# Thioredoxin and a Nanobody: Reading an Interface One Substitution at a Time

The target is bacterial thioredoxin.

Target sequence: MSKMLKCTCLECGAISRFPADKIGDRPKCGKCGAWLITGKVAEIDLATLNKAAKNDDVPLVVDFWAPWCGPCRMMAPQFQMAAEKMQPNVRFAKINTEEHPNASQRYNIRGIPTMALFKGGREVARQSGAMQSPQIQAWVSSKA

Starting binder, a nanobody numbered sequentially along the chain: EVQLVESGGGLVQAGGSLRLSCVASGITIENSAMAWYRQPPGNERDWVATIFEGEGFYADSVKGRFTVSRDNAKNTLYLQMNSLEPEDTATYYCWDYFSLIWGQGTLVTVSS

The two are predicted to dock like this:
């Protein structure tokens, strides 16, 4: 049997499990029915981020951003492109630090945009500053 | 020690104006992203305005009425609040995105 992967639903926060060899088969959240892996950048709150960062077996890249941040807005389409290219093996999310200033405190985010990569229950890397999609993809591949 | 100290709150009638101040110590606020948040009684803390790179950004509920600014020589962030409404009643907090520190808050009460 394939190894079971834990994956936090980025829509409702429930933790689901599915066989690793089914990661490409569009696994659904067992609680709310949303697709667990979409290739899109999910907007999440701090509670969901904390759960995913602690529990997920599927790597998660999180963009800490704010609407008033010009470089954040310039990076957004590049981050989305990376999400589409790197599915299903890596998930991408963003958290609005204007709406969630406690996320900046929790994760010590002192400048935006900052990307943080979570894998195996811990933060394994972070990168400050806006990046183009090829740079984002290379950075994630080198650290994941 | 980094500190943010708000002042200028008080009781004001609807339609009135107040200017809030946030004095920073232990850091230089020049070029920092800084913000005002407010917490209405019994509610969560809501974003009001941010100043970043000399430009002000505002929540829809305060656009056209509030202006955020800073005086780098005095290391002070300001919030000019005009045309105040009872719904603006809240404790107002200063937030610094770099030091990740809140001020203690200053209470604004708008009576009808």
């Amino acid at each position: 049997m394939s190894k079971m992967l834990k994956c936090t639903c980025l829509e409702c926060g429930a933790i689901s499990r599915f066989p690793a060899d089914k990661i490409g088969d569009r696994p659904k959240c067992g609680k709310c029915g949303a697709w667990l892996i979409t290739g899109k950048v999910a907007e999440i709150d701090l509670a969901t981020l904390n759960k995913a960062a602690k529990n997920d077996d599927v790597p998660l890249v999180v963009d800490f951003w704010a609407p008033w941040c010009g470089p954040c807005r310039m990076m957004a389409p590049q981050f989305q492109m990376a999400a589409e290219k790197m599915q299903p093996n890596v998930r991408f999310a963003k958290i609005n630090t204007e709406e969630h200033p406690n996320a900046s405190q929790r994760y010590n985010i002192r400048g935006i945009p900052t990307m943080a990569l979570f894998k195996g229950g811990r933060e394994v890397a972070r990168q400050s500053g806006a990046m183009q999609s090829p740079q984002i993809q290379a950075w994630v591949s080198s650290k994941a | 020690e980094v500190q943010l100290v708000e002042s200028g709150g008080g009781l004001v009638q609807a339609g009135g104006s107040l200017r809030l101040s946030c004095v920073a110590s232990g850091i230089t606020i020049e070029n920092s992203a800084m913000a005002w948040y407010r917490q209405p009684p019994g509610n969560e803390r809501d974003w009001v305005a941010t100043i970043f790179e000399g430009e002000g950004f505002y929540a829809d509920s305060v656009k056209g009425r509030f202006t955020v600014s800073r005086d780098n020589a005095k290391n002070t962030l300001y919030l000019q609040m005009n045309s105040l409404e009872p719904e603006d009643t809240a404790t107002y907090y200063c937030w610094d995105y770099f030091s990740l520190i809140w001020g203690q808050g200053t209470l604004v009460t708008v009576s009808s």

Every structure and every outcome here is computed, and the verdicts rest on predicted interface quality, not on measured binding.

## 1. Phe52 to Gly, Phe57 to Glu, Tyr97 to Phe

The running best is, for now, the starting design. What happens when two CDR2 residues and one CDR3 residue of the binder change together: Phe52 to Gly, Phe57 to Glu and Tyr97 to Phe?

Prediction: The modelled interface deteriorates greatly, and the running best stays the starting design. There, all three aromatic side chains pack against the target's Trp68. In the variant, the model finds no placement of the binder it can trust, so no new contacts can be read. A likely reason is that Gly52 and Glu57 remove two aromatic rings from the surroundings of an aromatic target residue. The three substitutions came together, however, so the loss cannot be assigned to any one of them.

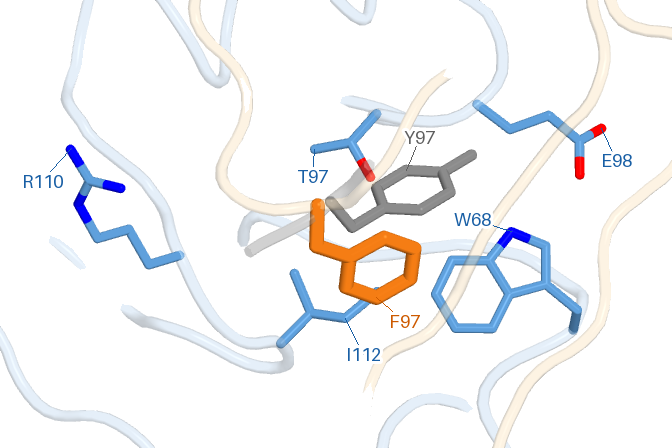
Binder Tyr97 to Phe, with the old side chain gray, the new one orange and target residues including Trp68, Glu98 and Arg110 blue, the variant laid onto the earlier design's pose. Each close-up shows one of several predicted models, with close polar atoms joined by dashes; the text follows the consensus of the predictions, so the two can differ.

## 2. Tyr97 to Asp

Tyr97 sits in CDR3. With the rest of the starting design intact, what does the single substitution Tyr97 to Asp do?

Prediction: Predicted affinity decreases greatly, and the running best is unchanged. Tyr97 packs its ring on the target's Trp68. With Asp97, the binder's position on thioredoxin is no longer predicted reliably. The probable reason is that a short, charged side chain cannot replace an aromatic one beside tryptophan.

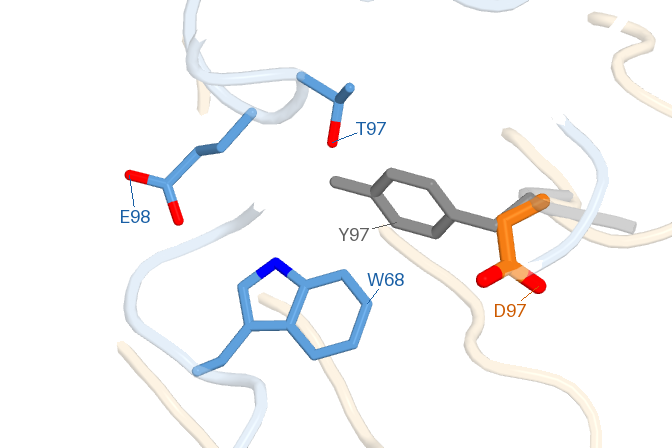
Binder Tyr97 to Asp, laid onto the earlier design's pose, with target residues Trp68, Thr97 and Glu98.

## 3. Tyr97 to Gln

The same CDR3 position can take a side chain that is polar but uncharged. How does Tyr97 to Gln compare with the running best, still the starting design?

Prediction: The modelled interface again deteriorates greatly, and the substitution is not carried forward. Tyr97's packing on the target's Trp68 has no dependable replacement, because the variant's pose is itself uncertain. Gln97 has no negative charge, so charge alone probably does not explain the failures here. The loss of the aromatic ring is the simpler inference, as it fits both Asp and Gln.

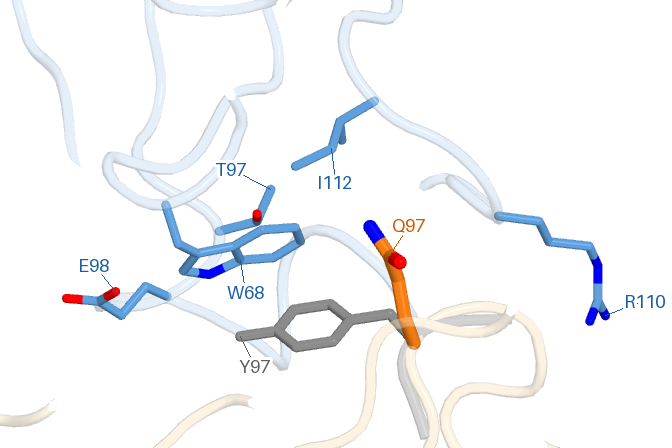
Binder Tyr97 to Gln, laid onto the earlier design's pose, with target residues including Trp68, Glu98 and Arg110.

## 4. Thr50 to Glu

Thr50 lies in CDR2 and is a small side chain at the interface. What follows from Thr50 to Glu in the starting design?

Prediction: Predicted affinity decreases greatly, so Thr50 stays. In the running best it packs on the target's Trp68. The Glu50 variant gives no trustworthy arrangement of the two proteins. A plausible reason is charge: the target's own Glu98 belongs to the same surface, and a second acid nearby would be expected to repel it.

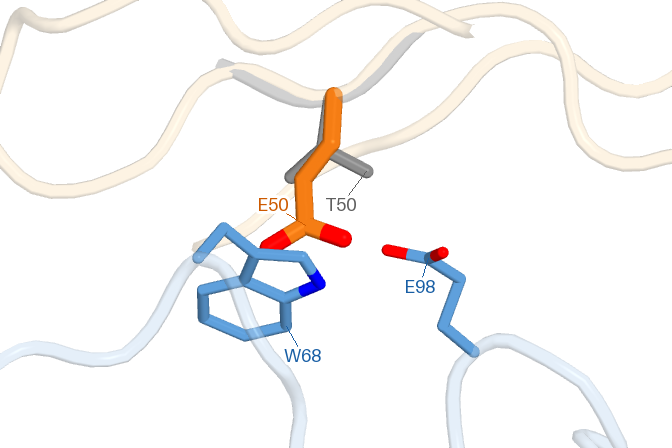
Binder Thr50 to Glu, laid onto the earlier design's pose, with target residues Trp68 and Glu98.

## 5. Ser99 to Thr

Ser99, in CDR3, has only a marginal contact with the target's Arg110. What does the conservative substitution Ser99 to Thr do to the starting design?

Prediction: The modelled interface deteriorates greatly, and Ser99 is retained. Thr keeps the hydroxyl and adds one methyl group, yet the predicted complex loses its definition. The slight contact with Arg110 does not explain so large an effect, and the cause remains open.

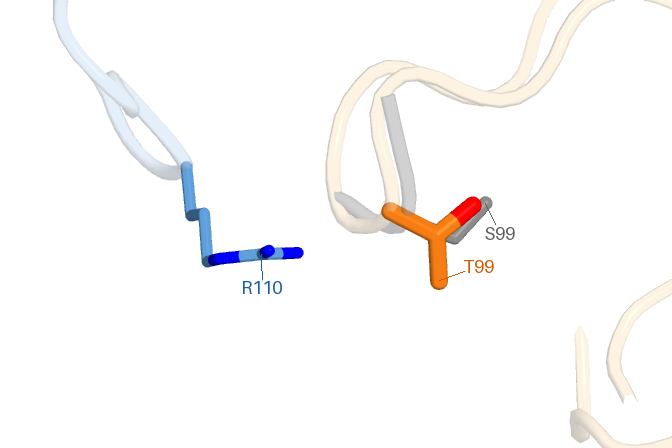
Binder Ser99 to Thr, laid onto the earlier design's pose, with target residue Arg110.

## 6. Ala33 to Gly

Ala33 is the one CDR1 residue at the interface. If Ala33 to Gly strips away its methyl group, how does the variant compare with the starting design?

Prediction: Predicted affinity decreases, plainly but less severely than in the variants so far, and Ala33 is kept. Its side chain packs on the target's Trp68, whereas Gly33 holds no stable contact with thioredoxin. The likely reason is the loss of a small nonpolar surface against the tryptophan.

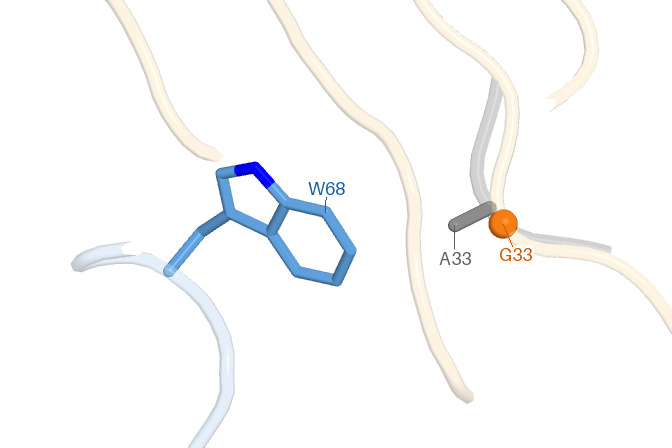
Binder Ala33 to Gly, with target residue Trp68.

## 7. Tyr97 to Trp

Position 97 in CDR3 can also be given a larger aromatic side chain. What does Tyr97 to Trp do in the starting design?

Prediction: The modelled interface deteriorates greatly, and the starting design remains the running best. Tyr97 packs on the target's Trp68, but with Trp97 the binder cannot be placed confidently. Being aromatic is therefore not enough at this position. Trp is bulkier than Tyr, so size may be the problem, though the contacts cannot confirm it.

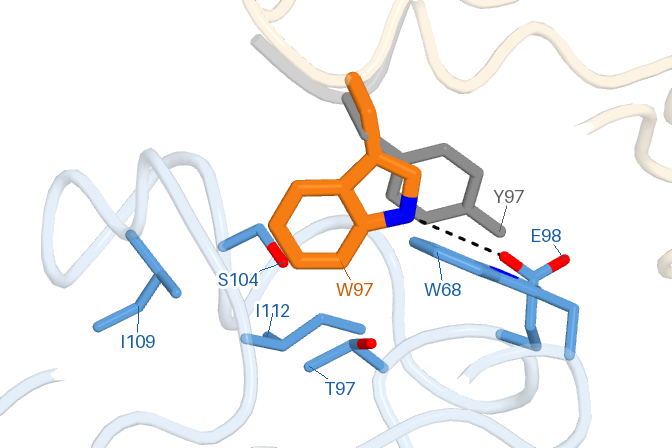
Binder Tyr97 to Trp, with target residues including Trp68, Glu98 and Ile109.

## 8. Trp95 to Tyr, Tyr97 to Phe, Ser99 to Asp

Three CDR3 positions change at once in the starting design: Trp95 to Tyr, Tyr97 to Phe and Ser99 to Asp. How does this variant fare?

Prediction: The modelled interface improves, and the variant becomes the running best. Phe97 still packs on the target's Trp68 and now also touches Glu98. Tyr95 keeps Pro101 but loses the contact Trp95 had with Gln105, while Asp99 is as marginal to Arg110 as Ser99 was. Elsewhere, Trp47 and Thr50 gain hydrogen bonds to Glu98, and Phe98 begins to pack on Trp68 while giving up its backbone hydrogen bond to Arg110. The added contacts with Glu98 and Trp68 probably help, but the credit cannot be divided among the three substitutions.

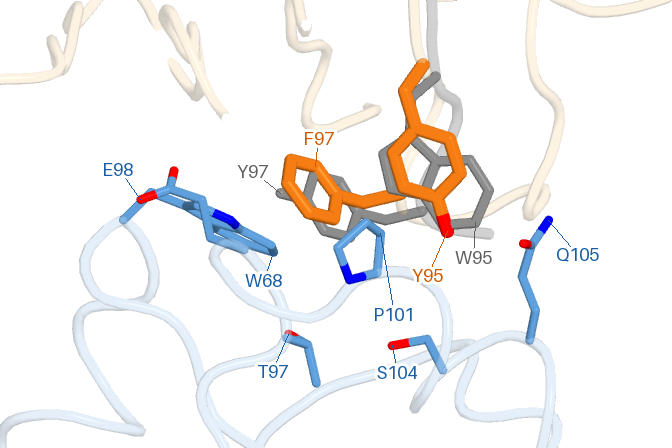
Binder Trp95 to Tyr and Tyr97 to Phe, with target residues including Trp68, Glu98, Pro101 and Gln105.

## 9. Phe52 to Leu

The running best now carries Tyr95, Phe97 and Asp99. In this background, what does Phe52 to Leu do in CDR2?

Prediction: Predicted affinity decreases greatly, and Phe52 stays. It packs on the target's Trp68, and with Leu52 the model can no longer settle the complex. Leu is also nonpolar, so greasiness alone appears insufficient. The loss of the aromatic ring facing Trp68 is a reasonable inference.

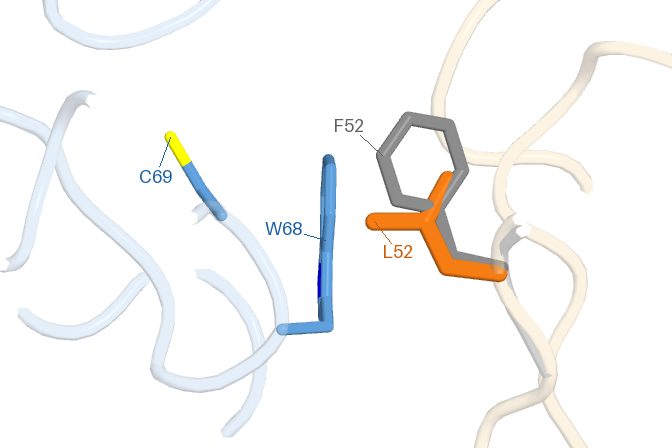
Binder Phe52 to Leu, laid onto the earlier design's pose, with target residues Trp68 and Cys69.

## 10. Tyr95 to Glu, Phe97 to Pro, Leu100 to Phe

Three CDR3 residues of the running best change together: Tyr95 to Glu, Phe97 to Pro and Leu100 to Phe. What is the result?

Prediction: The modelled interface deteriorates greatly, and none of the three is kept. Beforehand, Tyr95 packs on the target's Pro101, and Phe97 on Trp68 and Glu98. Leu100 packs on Ser104, Asn108, Ile109 and Arg110, with its backbone hydrogen-bonded to Gln105. Afterwards no reliable pose remains. Losing two aromatic side chains, at 95 and 97, is a probable contributor, but the separate effects, including that of Phe100, are unresolved.

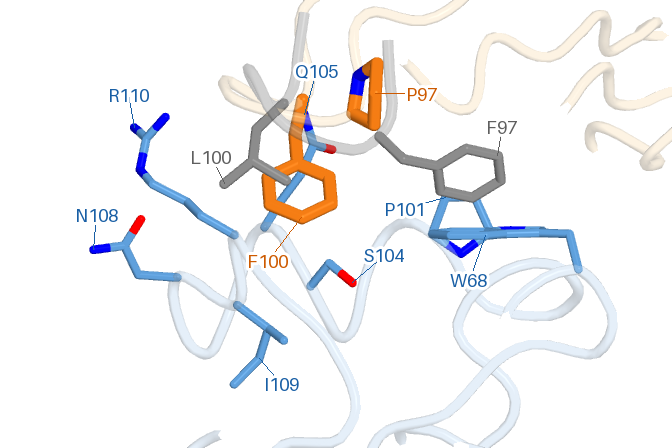
Binder Leu100 to Phe and Phe97 to Pro, laid onto the earlier design's pose, with target residues including Trp68, Pro101, Gln105 and Ile109.

## 11. Leu100 to Asn

Leu100 has the widest set of target contacts in CDR3. What does Leu100 to Asn alone do to the running best?

Prediction: Predicted affinity decreases greatly, and Leu100 is retained. Its side chain packs across the target's Ser104, Asn108, Ile109 and Arg110, and its backbone hydrogen-bonds to Gln105. With Asn100, the predicted pose cannot be relied on. The likely reason is polarity: Asn offers much less nonpolar surface than Leu to a site that includes Ile109.

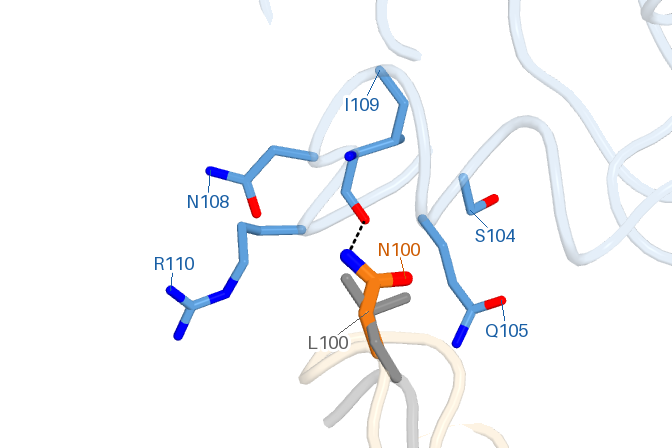
Binder Leu100 to Asn, with target residues Ser104, Gln105, Asn108, Ile109 and Arg110.

## 12. Phe97 to Trp

Position 97 now holds Phe rather than the original Tyr. In the running best, what does Phe97 to Trp do?

Prediction: The modelled interface deteriorates greatly, and Phe97 stays. This variant does have a readable set of contacts, and it is the longer one. Phe97 touches the target's Trp68 and Glu98. Trp97 packs on Trp68, Thr97, Ile109, Arg110, Gly111 and Ile112 and hydrogen-bonds to Thr97, while Leu100 gains Gln105. The contacts do not explain the loss. What they do show is that a longer contact list need not mean a better predicted interface.

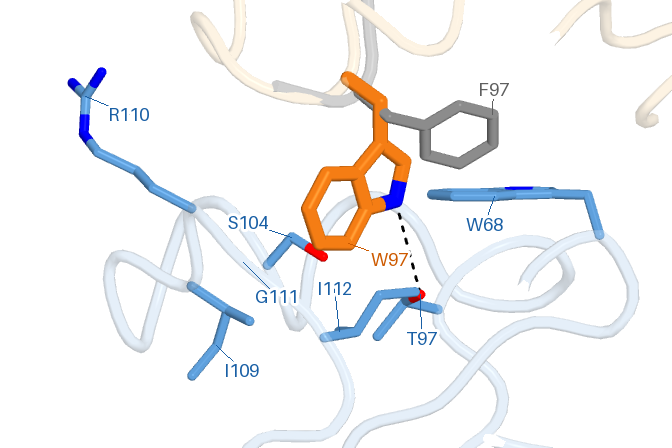
Binder Phe97 to Trp, with target residues including Trp68, Thr97, Arg110 and Ile112.

## 13. Phe97 to Leu

What if the same CDR3 side chain stays nonpolar but loses its ring, by Phe97 to Leu in the running best?

Prediction: Predicted affinity decreases greatly, and Phe97 is kept again. Its packing on the target's Trp68 and Glu98 gives way to an uncertain placement of the binder. As Leu is nonpolar too, the missing aromatic ring is the likelier cause.

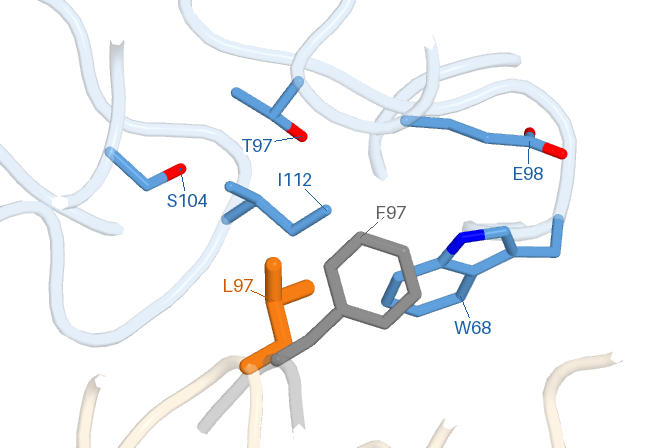
Binder Phe97 to Leu, with target residues including Trp68, Glu98 and Ile112.

## 14. Tyr95 to Trp

Tyr95 to Trp puts the starting residue back at this CDR3 position while Phe97 and Asp99 remain. How does the variant compare with the running best?

Prediction: The modelled interface improves, and Trp95 is carried forward. Tyr95 packs only on the target's Pro101, whereas Trp95 reaches both Pro101 and Gln105. Leu100 also gains packing on Gln105, although its backbone hydrogen bond to that residue disappears, as does one from Trp102. The larger aromatic surface of Trp is the probable advantage, enough to outweigh two lost hydrogen bonds in the prediction.

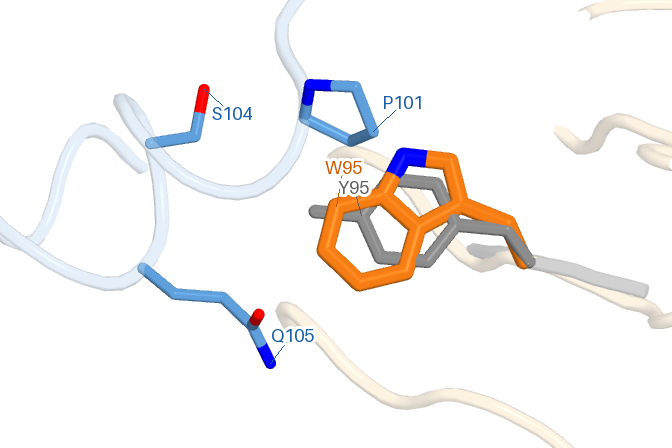
Binder Tyr95 to Trp, with target residues Pro101, Ser104 and Gln105.

## 15. Phe57 to Trp, Phe97 to Glu, Phe98 to Asp

The running best now has Trp95, Phe97 and Asp99. What happens when Phe57 to Trp in CDR2 joins Phe97 to Glu and Phe98 to Asp in CDR3?

Prediction: Predicted affinity decreases greatly, and all three Phe residues are retained. Each packs on the target's Trp68, and Phe97 also touches Glu98. The variant yields no dependable complex. Placing two acids where aromatic rings met Trp68, close to the acidic Glu98, is a likely cause. The effect of Trp57 cannot be separated from theirs.

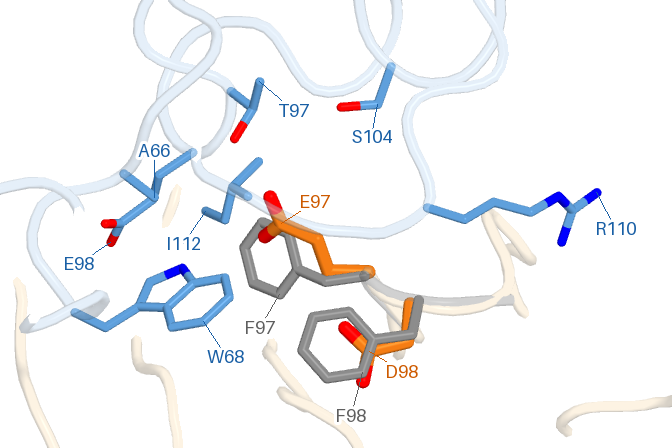
Binder Phe97 to Glu and Phe98 to Asp, laid onto the earlier design's pose, with target residues including Trp68, Glu98 and Arg110.

## 16. Phe98 to Tyr

Phe98 to Tyr adds a single hydroxyl group to a CDR3 ring. What does it do to the running best?

Prediction: The modelled interface deteriorates greatly, and Phe98 stays. Phe98 packs on the target's Trp68, while Tyr98 loses that packing and has only a glancing contact with Arg110. The added polarity may disfavor the nonpolar contact, though this is a tentative reading of a small chemical change with a large effect.

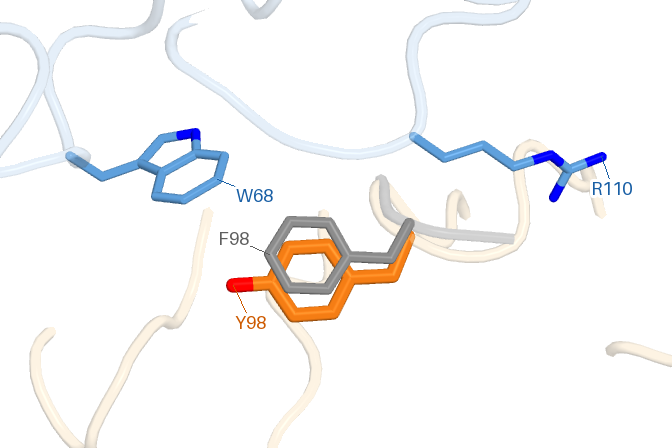
Binder Phe98 to Tyr, with target residues Trp68 and Arg110.

## 17. Phe57 to Arg

Phe57, in CDR2, packs on the target's Trp68. In the running best, what does Phe57 to Arg do?

Prediction: The modelled interface improves, and Arg57 is carried forward. It still packs on Trp68, adds the neighboring Pro67 and forms a salt bridge with the target's Glu98. Trp102 also regains a hydrogen bond to Gln105. The opposite charges of Arg57 and Glu98 probably account for much of the gain.

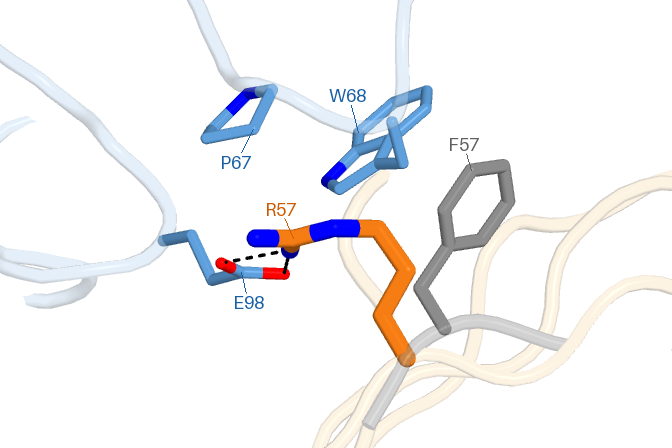
Binder Phe57 to Arg, with target residues Pro67, Trp68 and Glu98.

## The resulting design

The overall best is this last variant, which differs from the starting design by Phe57 to Arg, Tyr97 to Phe and Ser99 to Asp. Its predicted affinity is far higher than the starting design's, and its modelled interface is confident.

Final binder sequence: EVQLVESGGGLVQAGGSLRLSCVASGITIENSAMAWYRQPPGNERDWVATIFEGEGRYADSVKGRFTVSRDNAKNTLYLQMNSLEPEDTATYYCWDFFDLIWGQGTLVTVSS

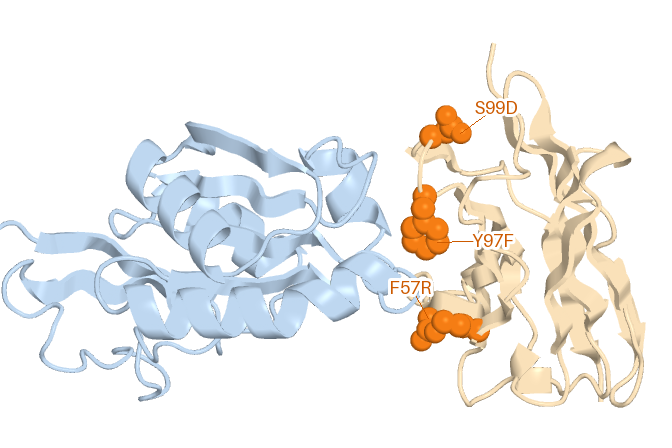
The whole final complex, target pale blue and binder pale orange, with the side chains that differ from the start as orange spheres.

## What this target wants from a binder

The predictions favor surrounding the target's Trp68 with close-fitting, mostly nonpolar side chains. Binder positions 33, 50, 52, 57, 97 and 98 all meet it. Ala33 is better than Gly, and Phe52 better than Leu. Position 97 favors an aromatic ring of moderate size: Asp, Gln and Trp fail in place of Tyr, and Trp and Leu fail in place of Phe. Whether Phe97 itself beats Tyr97 is not isolated. Phe98 is favored over Tyr.

The target's Glu98 rewards a positive charge at position 57, where Arg also keeps the contact with Trp68. Thr50 can hydrogen-bond to Glu98, whereas Glu50 is strongly disfavored.

Around Pro101 and Gln105, Trp95 is favored over Tyr. Leu100 covers the stretch from Ser104 to Arg110, and the polar Asn is a poor substitute. At position 99, Thr fails in the starting design. Asp99 is present in the best design, where its backbone hydrogen-bonds to Arg110, but its own contribution was never separated from its companions.

What to avoid, then, is acid near Glu98, loss of the rings facing Trp68, and the assumption that a bigger side chain or more contacts must help. Tyr37, Trp47 and Trp102 also touch the target but were never varied, so keeping them is a cautious choice, not a tested lesson.